Nanobody substitutions against a DUF3077 protein

The target is a DUF3077 domain-containing protein from Pseudomonas.

Target sequence: MIAHHDMAQGMLEGYLKSMQDPQCSDIAVKASAMTAALVFRTLGVISAQEDANYTEQLHRLHERRRAGEFGEPTHEW

Starting nanobody, numbered sequentially along the chain: QLQLVESGGGLVQPGGSLRLSCEASGFTFHRNFMGWYRQAPGKQRELVAFIESKDLILYADSVKGRFTISRDNAKNTVYLQMNSLRPEDTAIYYCAAFDFEDDEVHIYWGKGTPVTVSS

In silico complex, binder last:
Amino acid sequence: MIAHHDMAQGMLEGYLKSMQDPQCSDIAVKASAMTAALVFRTLGVISAQEDANYTEQLHRLHERRRAGEFGEPTHEW
Amino acid sequence: QLQLVESGGGLVQPGGSLRLSCEASGFTFHRNFMGWYRQAPGKQRELVAFIESKDLILYADSVKGRFTISRDNAKNTVYLQMNSLRPEDTAIYYCAAFDFEDDEVHIYWGKGTPVTVSS
């Protein structure tokens, strides 16, 4: 049986990684990440503390991204 | 304006099956995050099933293996297939849409469709 907590952690960490990728839309990543975190918390898959820690990390990464820390999107053509 | 209309509820015997539908309409509905909640008499509304896209589907432990959420994006419709129903599944079932605005997730509700599981 696959533990739902491990899957949720992997998905949330994936969103944190996507926020650091300038080719991924920051608004789309944040919408998906915040909605997933809400659902995981609601279903008890993650704790309230884990939800808070994840949300804080996501907000900090988003601010660092908006400041240009991860570069700008590139278009190959 | 976003509207959610549930259907398919009713009276069913224990062990039976029902399929709920939720049709979404409105020009502001642009998120692909949908779910089903239920509220039994005297209890708080609880999340039963959630679907983002084909890649993320989640269930409450109490319904896992018995309920299946799916969606038809061409029809803006979300389904809940409920199998092996038990008396404790008796509740009003609400379709929910999750929308992200102003750094917050908001939940929009349908009117609900009652499900009764009884001998």
């Amino acid at each position: 049986m696959i533990a739902h907590h491990d899957m949720a952690q992997g998905m949330l960490e994936g969103y944190l990684k996507s926020m650091q990728d300038p080719q991924c839309s920051d608004i789309a990543v944040k919408a998906s990440a915040m909605t997933a975190a809400l659902v995981f918390r609601t279903l008890g898959v993650i704790s309230a503390q884990e939800d808070a820690n994840y949300t804080e990390q996501l907000h900090r990464l988003h601010e660092r991204r908006r400041a240009g820390e991860f570069g700008e999107p590139t278009h190959e053509w | 304006q976003l509207q959610l209309v549930e259907s398919g509820g009713g009276l069913v015997q224990p062990g039976g099956s029902l399929r709920l539908s939720c049709e979404a309409s409105g020009f502001t509905f642009h998120r692909n995050f949908m779910g089903w909640y239920r509220q039994a008499p005297g209890k708080q509304r609880e999340l039963v099933a959630f679907i983002e896209s084909k890649d993320l589907i989640l269930y409450a432990d109490s319904v896992k293996g018995r309920f299946t959420i799916s969606r038809d994006n061409a029809k803006n419709t979300v389904y809940l297939q409920m199998n092996s129903l038990r008396p404790e599944d008796t509740a009003i079932y609400y379709c929910a849409a999750f929308d992200f605005e102003d750094d917050e997730v908001h939940i929009y509700w349908g009117k609900g469709t009652p499900v009764t599981v009884s001998s």

Every structure and binding effect described here is computed, not measured.

1. Problem: The binder's Leu58, in CDR2, rests against target Phe40 and Leu43. What does p.Leu58Met do? Solution: It is predicted to boost binding, and this candidate becomes the baseline. Met58 keeps both contacts and adds target Met7 and Val39. Its longer, flexible side chain probably reaches more of this hydrophobic surface than branched leucine can.

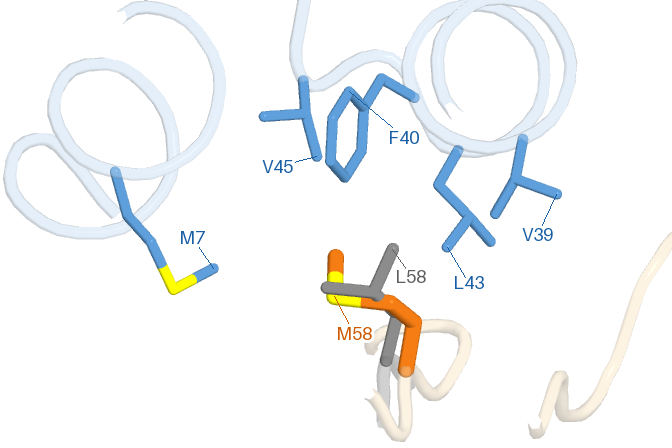
Close-up of p.Leu58Met, with the old side chain gray, the new one orange, and target Met7, Val39, Phe40, Leu43 and Val45 blue. In every panel, a dashed line is a polar contact in that particular model; some don't hold up in repeat predictions, and the text doesn't count them.

2. Problem: In CDR3, Phe100 lies against target Lys30, Ala31 and Met34. How does p.Phe100Tyr fare? Solution: Predicted binding is reduced, so the baseline stands. Tyrosine touches the same residues, leaving the loss unexplained by contacts, though its hydroxyl may be costly to shield from water.

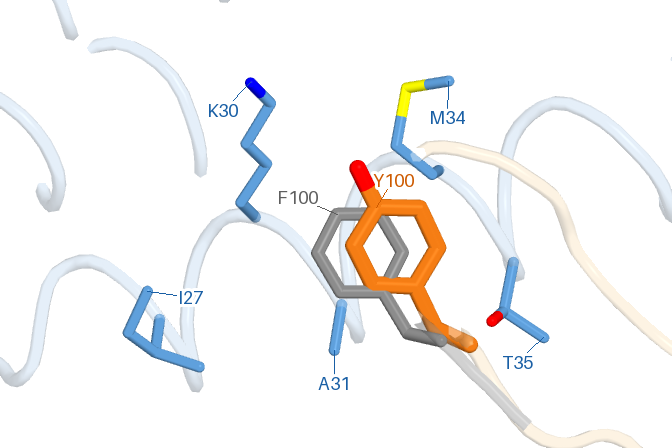
The p.Phe100Tyr substitution beside target Ile27, Lys30, Ala31, Met34 and Thr35.

3. Problem: Phe98 of CDR3 meets Thr35 and Leu38 on a target helix. What follows from p.Phe98Asn? Solution: Predicted binding is greatly reduced, and Phe98 stays. The candidate cannot be placed reliably on the target. A small polar amide is probably a poor replacement for a broad nonpolar ring here.

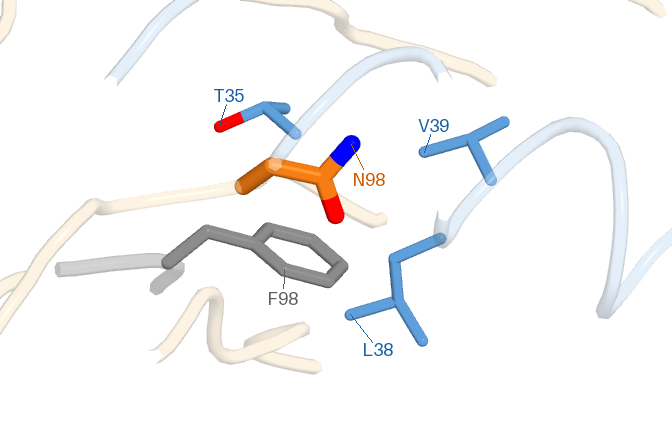
The p.Phe98Asn substitution with target Thr35, Leu38 and Val39.

4. Problem: Leu56 in CDR2 touches target Met11. In CDR3, Asp99 has no stable contact, and Phe100 meets target Lys30, Ala31 and Met34. What happens with p.Leu56Phe, p.Asp99Ile and p.Phe100Tyr together? Solution: The combination is predicted to boost binding, and all three enter the baseline. Phe56 reaches target Ala36 and Phe40 as well as Met11, Ile99 finds no lasting partner, and Tyr100 keeps the existing contacts. The larger ring at 56 is a plausible cause, since tyrosine alone was unfavorable, but this candidate cannot separate the contributions.

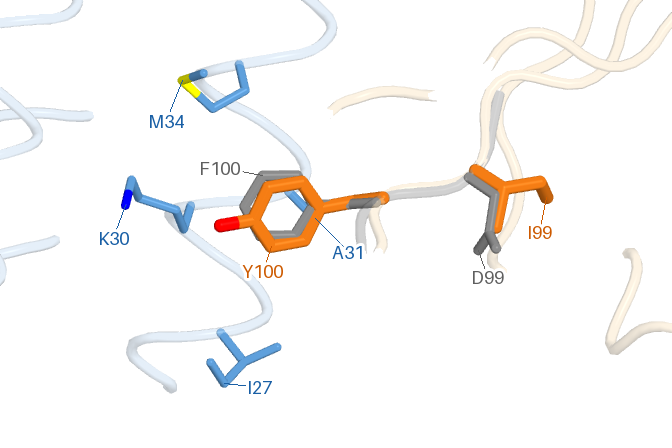
The p.Phe100Tyr and p.Asp99Ile substitutions with target Ile27, Lys30, Ala31 and Met34.

5. Problem: Glu52 and Lys54 in CDR2 make no consistent target contact, while Ile107 in CDR3 grazes target Leu38. What is the joint effect of p.Glu52Thr, p.Lys54Asn and p.Ile107Val? Solution: They are predicted to diminish binding, and none is kept. Thr52 meets target Met11, Asn54 has no regular partner, and Val107 still grazes target Leu38. Elsewhere, binder Phe33 gains target Ala36, binder Phe50 loses target Thr35, binder Phe56 trades target Ala36 for Met7, and binder Met58 trades target Val39 for His4. No single substitution can be blamed.

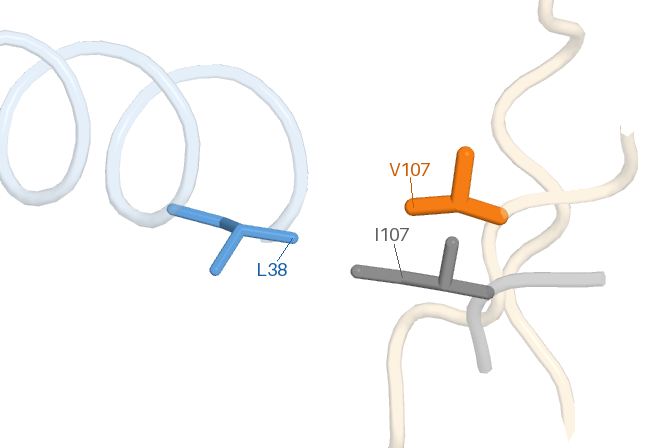
The p.Ile107Val substitution beside target Leu38.

6. Problem: Asp55 in CDR2 has no lasting contact with the target. Does p.Asp55Gly matter? Solution: Predicted binding is sharply reduced, so Asp55 remains. Glycine has no steady partner either, but contacts shift around it. Binder Phe33 gains target Ala36, binder Glu52 gains target Met11, and binder Phe50 exchanges target Thr35 for Phe40. Binder Phe56 and Met58 lose target Ala36 and Val39, respectively. Glycine's backbone freedom may loosen the loop that presents the CDR2 side chains.

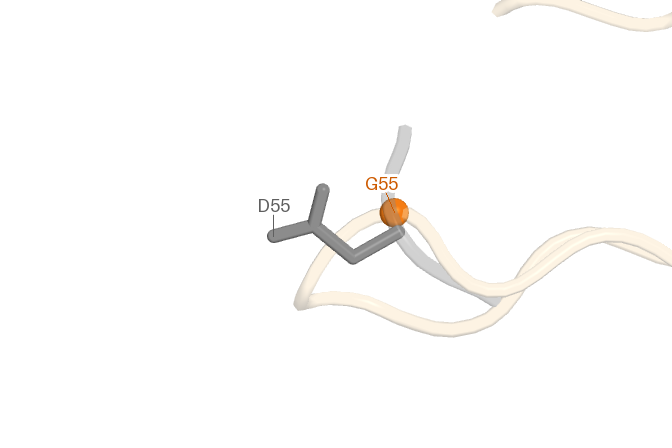
The p.Asp55Gly substitution, with no target residue near enough to draw.

7. Problem: Phe33 in CDR1 sits against target Ser32 and Thr35. What does p.Phe33Asn do? Solution: Predicted binding is essentially unchanged, and the baseline keeps phenylalanine. Asn33 retains target Thr35 but loses Ser32. In this baseline, the ring's contact with these small polar residues apparently offers little beyond what an amide provides.

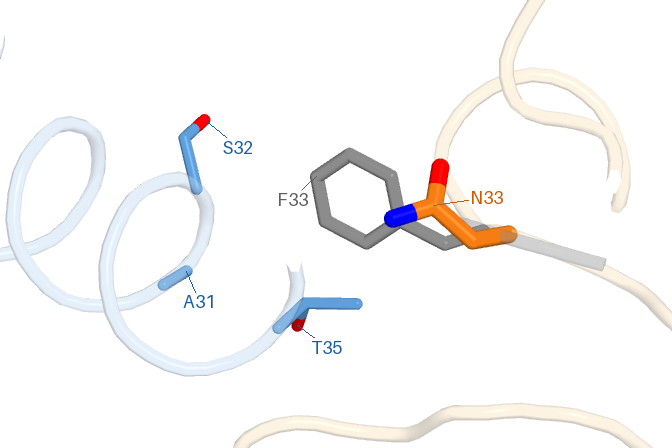
The p.Phe33Asn substitution with target Ala31, Ser32 and Thr35.

8. Problem: His30, also in CDR1, has no regular target partner. How does p.His30Ser fare? Solution: Predicted binding stays about the same, and the substitution is not adopted. Ser30 does not engage the target either, which suggests that this position contributes little to the interface.

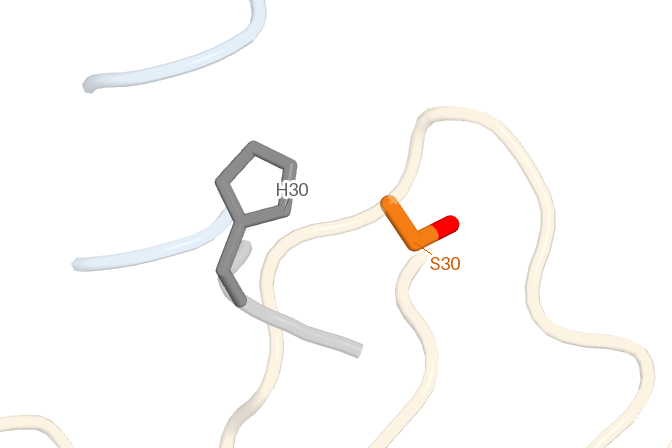
The p.His30Ser substitution, with the old binder overlaid on the new pose and no target residue within drawing range.

9. Problem: Ser53 in CDR2 makes no stable target contact. What follows from p.Ser53Pro? Solution: Predicted binding is improved, and Pro53 joins the baseline. Proline does not engage the target itself. However, binder Phe33 gains target Ala36 and Val39, and framework Leu47 also picks up Val39, while binder Phe50, Phe56 and Met58 lose target Thr35, Ala36 and Val39, respectively. Proline restricts the backbone and may hold CDR2 in a useful shape, the converse of what glycine may do at 55.

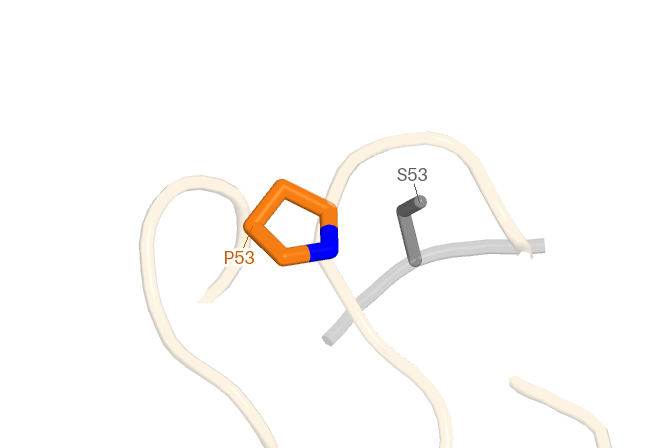
The p.Ser53Pro substitution, with no target residue close enough to show.

10. Problem: Ile107 in CDR3 now rests against target Leu38. What does p.Ile107Val do on its own? Solution: It is predicted to diminish binding greatly, and Ile107 is retained. Valine, one carbon smaller, only brushes target Leu38. Isoleucine's extra reach seems necessary to close this hydrophobic contact, so even a conservative substitution can be costly.

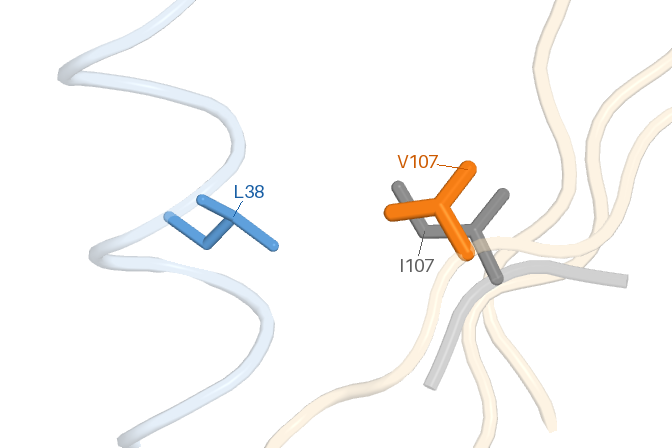
The p.Ile107Val substitution next to target Leu38.

11. Problem: Ile57 lies between binder Phe56 and Met58 in CDR2, without a consistent target contact of its own. What is the effect of p.Ile57Thr? Solution: This candidate is predicted to boost binding and becomes the baseline. Thr57 has no steady partner either, so contacts do not explain the gain. Threonine keeps the branched shape while adding polarity, which might suit a position facing solvent.

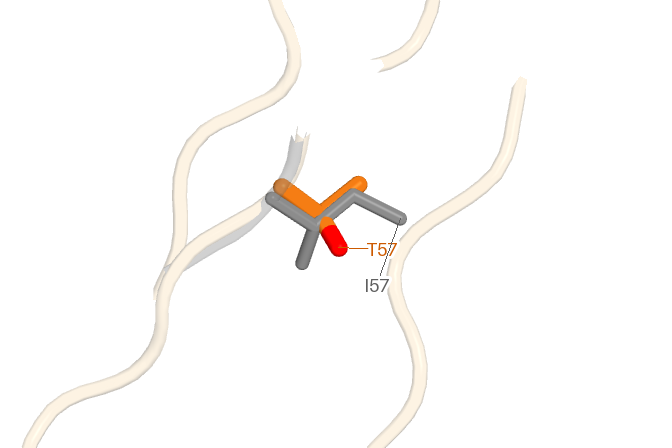
The p.Ile57Thr substitution, with no target residue within drawing range.

12. Problem: In CDR3, Tyr100 meets target Lys30, Ala31 and Met34, Asp103 forms a salt bridge with target Lys30, and Ile107 touches target Leu38. How do p.Tyr100Arg, p.Asp103Glu and p.Ile107Thr fare together? Solution: Predicted binding is greatly reduced, and the baseline stands. No dependable bound arrangement emerges. Arginine could be repelled by target Lys30, and threonine could be too short and polar for target Leu38, in keeping with the valine result, but their effects are not isolated.

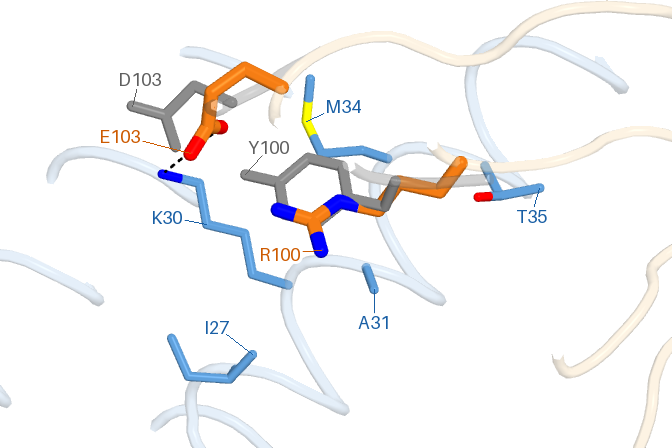
The p.Tyr100Arg and p.Asp103Glu substitutions with target Ile27, Lys30, Ala31, Met34 and Thr35.

13. Problem: Binder Tyr100 and Asp103 have those same partners, and Val105 in CDR3 nestles against target Met34, Thr35 and Leu38. What comes of p.Tyr100Leu, p.Asp103Glu and p.Val105Phe? Solution: The set is predicted to diminish binding severely and is discarded. The modelled complex is too uncertain for contacts to be read. Phenylalanine may crowd the space that valine fills, and leucine lacks tyrosine's flat ring, though the cause cannot be assigned.

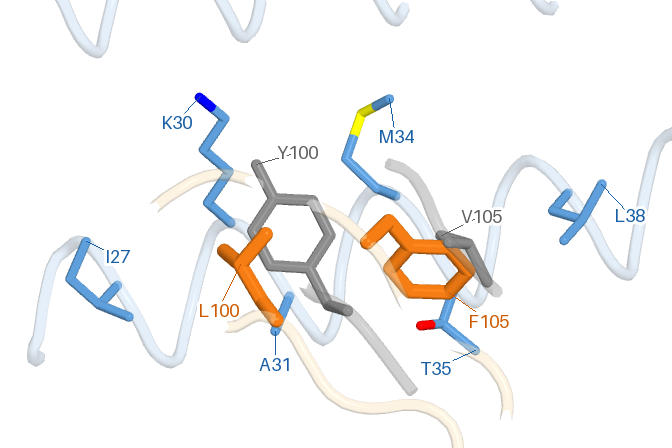
The p.Val105Phe and p.Tyr100Leu substitutions with target Ile27, Lys30, Ala31, Met34, Thr35 and Leu38.

14. Problem: Met58 in CDR2 now touches target His4, Phe40 and Val45. What does the reversal p.Met58Leu do in this setting? Solution: Predicted binding is strongly reduced, so methionine stays. Leu58 contacts target Phe40 and Leu43, while binder Phe33, Phe50 and Phe56 lose target Val39, Leu43 and Phe40, respectively. This agrees with candidate 1 and suggests that methionine's reach also helps seat the binder's aromatic rings.

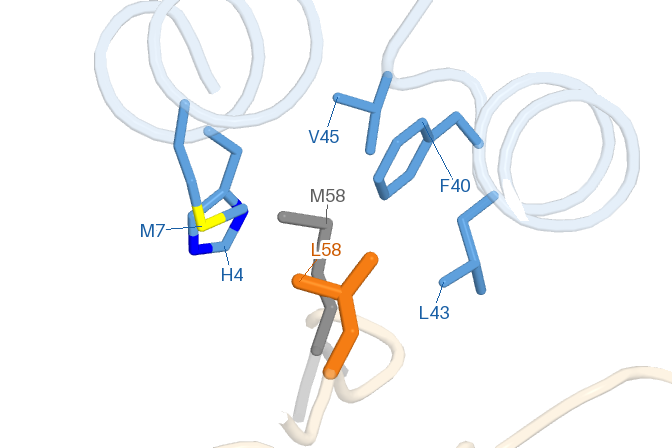
The p.Met58Leu substitution among target His4, Met7, Phe40, Leu43 and Val45.

15. Problem: Asp103 in CDR3 pairs with target Lys30. What follows from p.Asp103Lys? Solution: The substitution is predicted to diminish binding greatly and is dropped. The salt bridge disappears, and Lys103 finds no stable partner. Reversing the charge probably replaces attraction with repulsion.

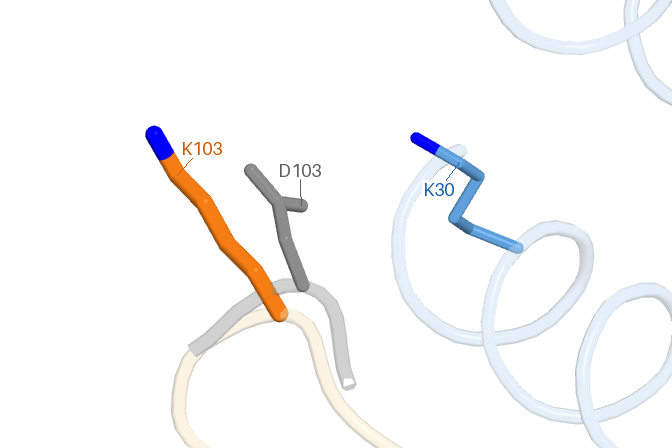
The p.Asp103Lys substitution with target Lys30.

16. Problem: Starting from the same salt bridge between binder Asp103 and target Lys30, what does p.Asp103Glu do alone? Solution: Predicted binding is about level, and the baseline keeps aspartate. Glu103 preserves the bridge, so negative charge appears to matter more than length. This also suggests that the losses in candidates 12 and 13 involve their other substitutions.

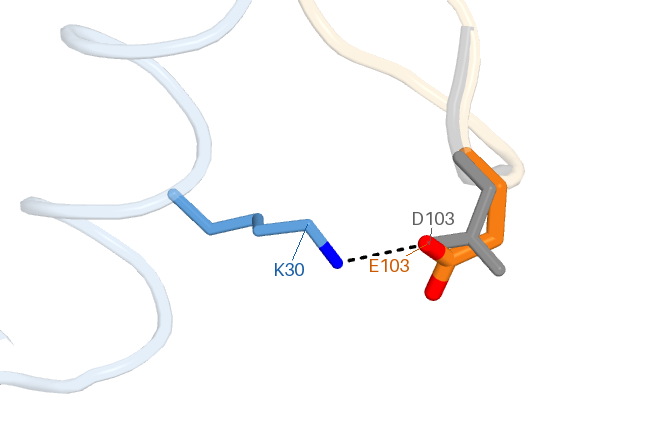
The p.Asp103Glu substitution with target Lys30.

17. Problem: Phe33 in CDR1 now spans target Ser32, Thr35, Ala36 and Val39. How does p.Phe33Leu fare? Solution: Predicted binding is sharply reduced, and the candidate is set aside. Leu33 touches only target Thr35. Although hydrophobic, leucine seems too small to cover the stretch of helix that the ring occupies in this baseline.

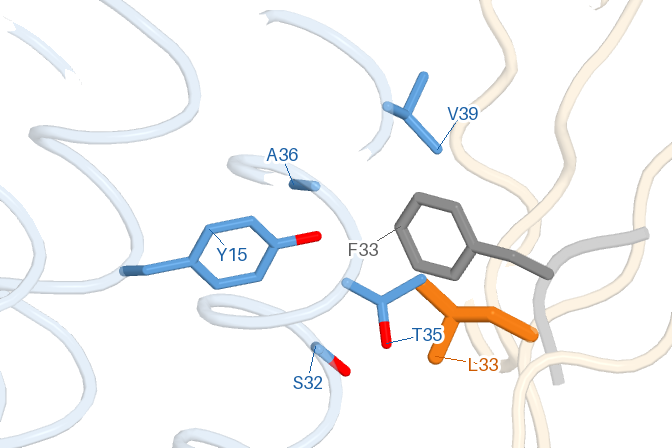
The p.Phe33Leu substitution with target Tyr15, Ser32, Thr35, Ala36 and Val39.

18. Problem: With binder Phe33 on that same stretch, what does p.Phe33Asn do to the present baseline? Solution: This time it is predicted to diminish binding greatly, and Phe33 stays. Asn33 keeps only target Thr35. Binder Phe50 shifts from target Phe40 and Leu43 to Thr35, and binder Phe56 loses target Phe40. Since candidate 7, the ring has acquired target Ala36 and Val39, so removing it probably costs more. A neutral result need not carry over to a later baseline.

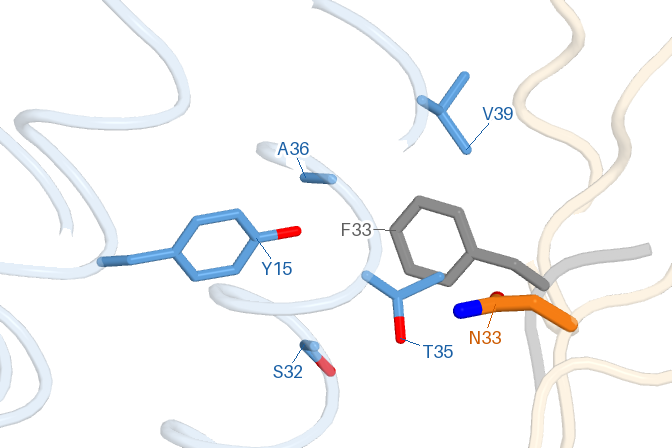
The p.Phe33Asn substitution with target Tyr15, Ser32, Thr35, Ala36 and Val39.

19. Problem: Phe98 in CDR3 lies against target Thr35, Leu38 and Val39. What is the effect of p.Phe98Arg? Solution: Predicted binding is greatly reduced, and the baseline is retained. The candidate settles into no trustworthy position on the target. Arginine is large but charged, and together with the asparagine result this suggests that the patch needs a nonpolar partner.

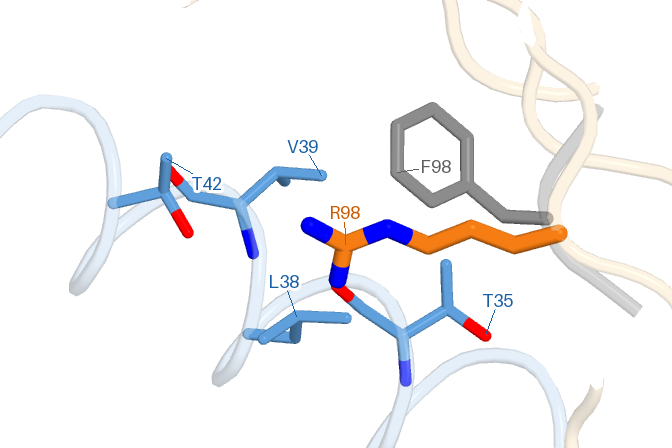
The p.Phe98Arg candidate overlaid on the earlier design's pose, with target Thr35, Leu38, Val39 and Thr42.

The best design overall is candidate 11, which carries p.Ser53Pro, p.Leu56Phe, p.Ile57Thr, p.Leu58Met, p.Asp99Ile and p.Phe100Tyr. Its predicted binding is greatly improved over the start, and its interface is modelled with confidence.

Final sequence: QLQLVESGGGLVQPGGSLRLSCEASGFTFHRNFMGWYRQAPGKQRELVAFIEPKDFTMYADSVKGRFTISRDNAKNTVYLQMNSLRPEDTAIYYCAAFIYEDDEVHIYWGKGTPVTVSS

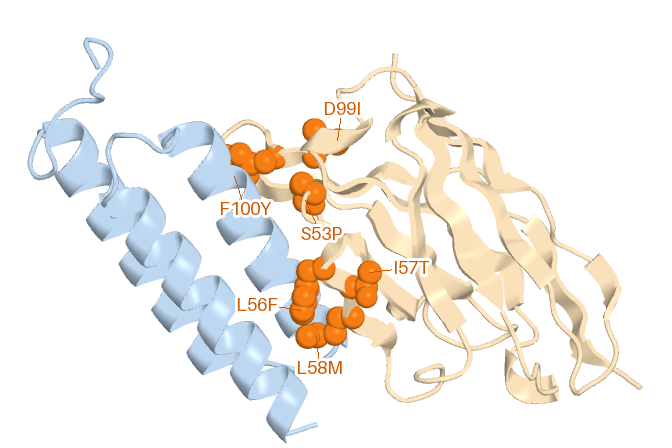
The whole final complex, with the target pale blue, the binder pale orange, and side chains that differ from the start as orange spheres.

The predictions favor a binder that covers this target's helical, largely hydrophobic face with well-fitted nonpolar side chains. They favor aromatic rings at binder positions 33 and 98, around target Thr35 and Val39, a flexible methionine at 58 reaching target His4, Phe40 and Val45, and isoleucine at 107 against target Leu38. Binder position 103 should be acidic, either aspartate or glutamate, to pair with target Lys30.

Other modelled contacts complete the surface, though their individual worth is less clear. Binder Leu47 and Phe50 cover target Val39 and Leu43, binder Glu52 and Phe56 meet target Met11, binder Tyr100 and Val105 share target Met34, and framework Lys64 hydrogen-bonds to target His4. Away from direct contact, the predictions favor Pro53, Asp55 and Thr57 in CDR2.

They disfavor glycine at binder position 55, polar or charged residues at 98, a positive charge at 103, and shorter side chains at 58, at 107 or, once its ring is fully engaged, at 33.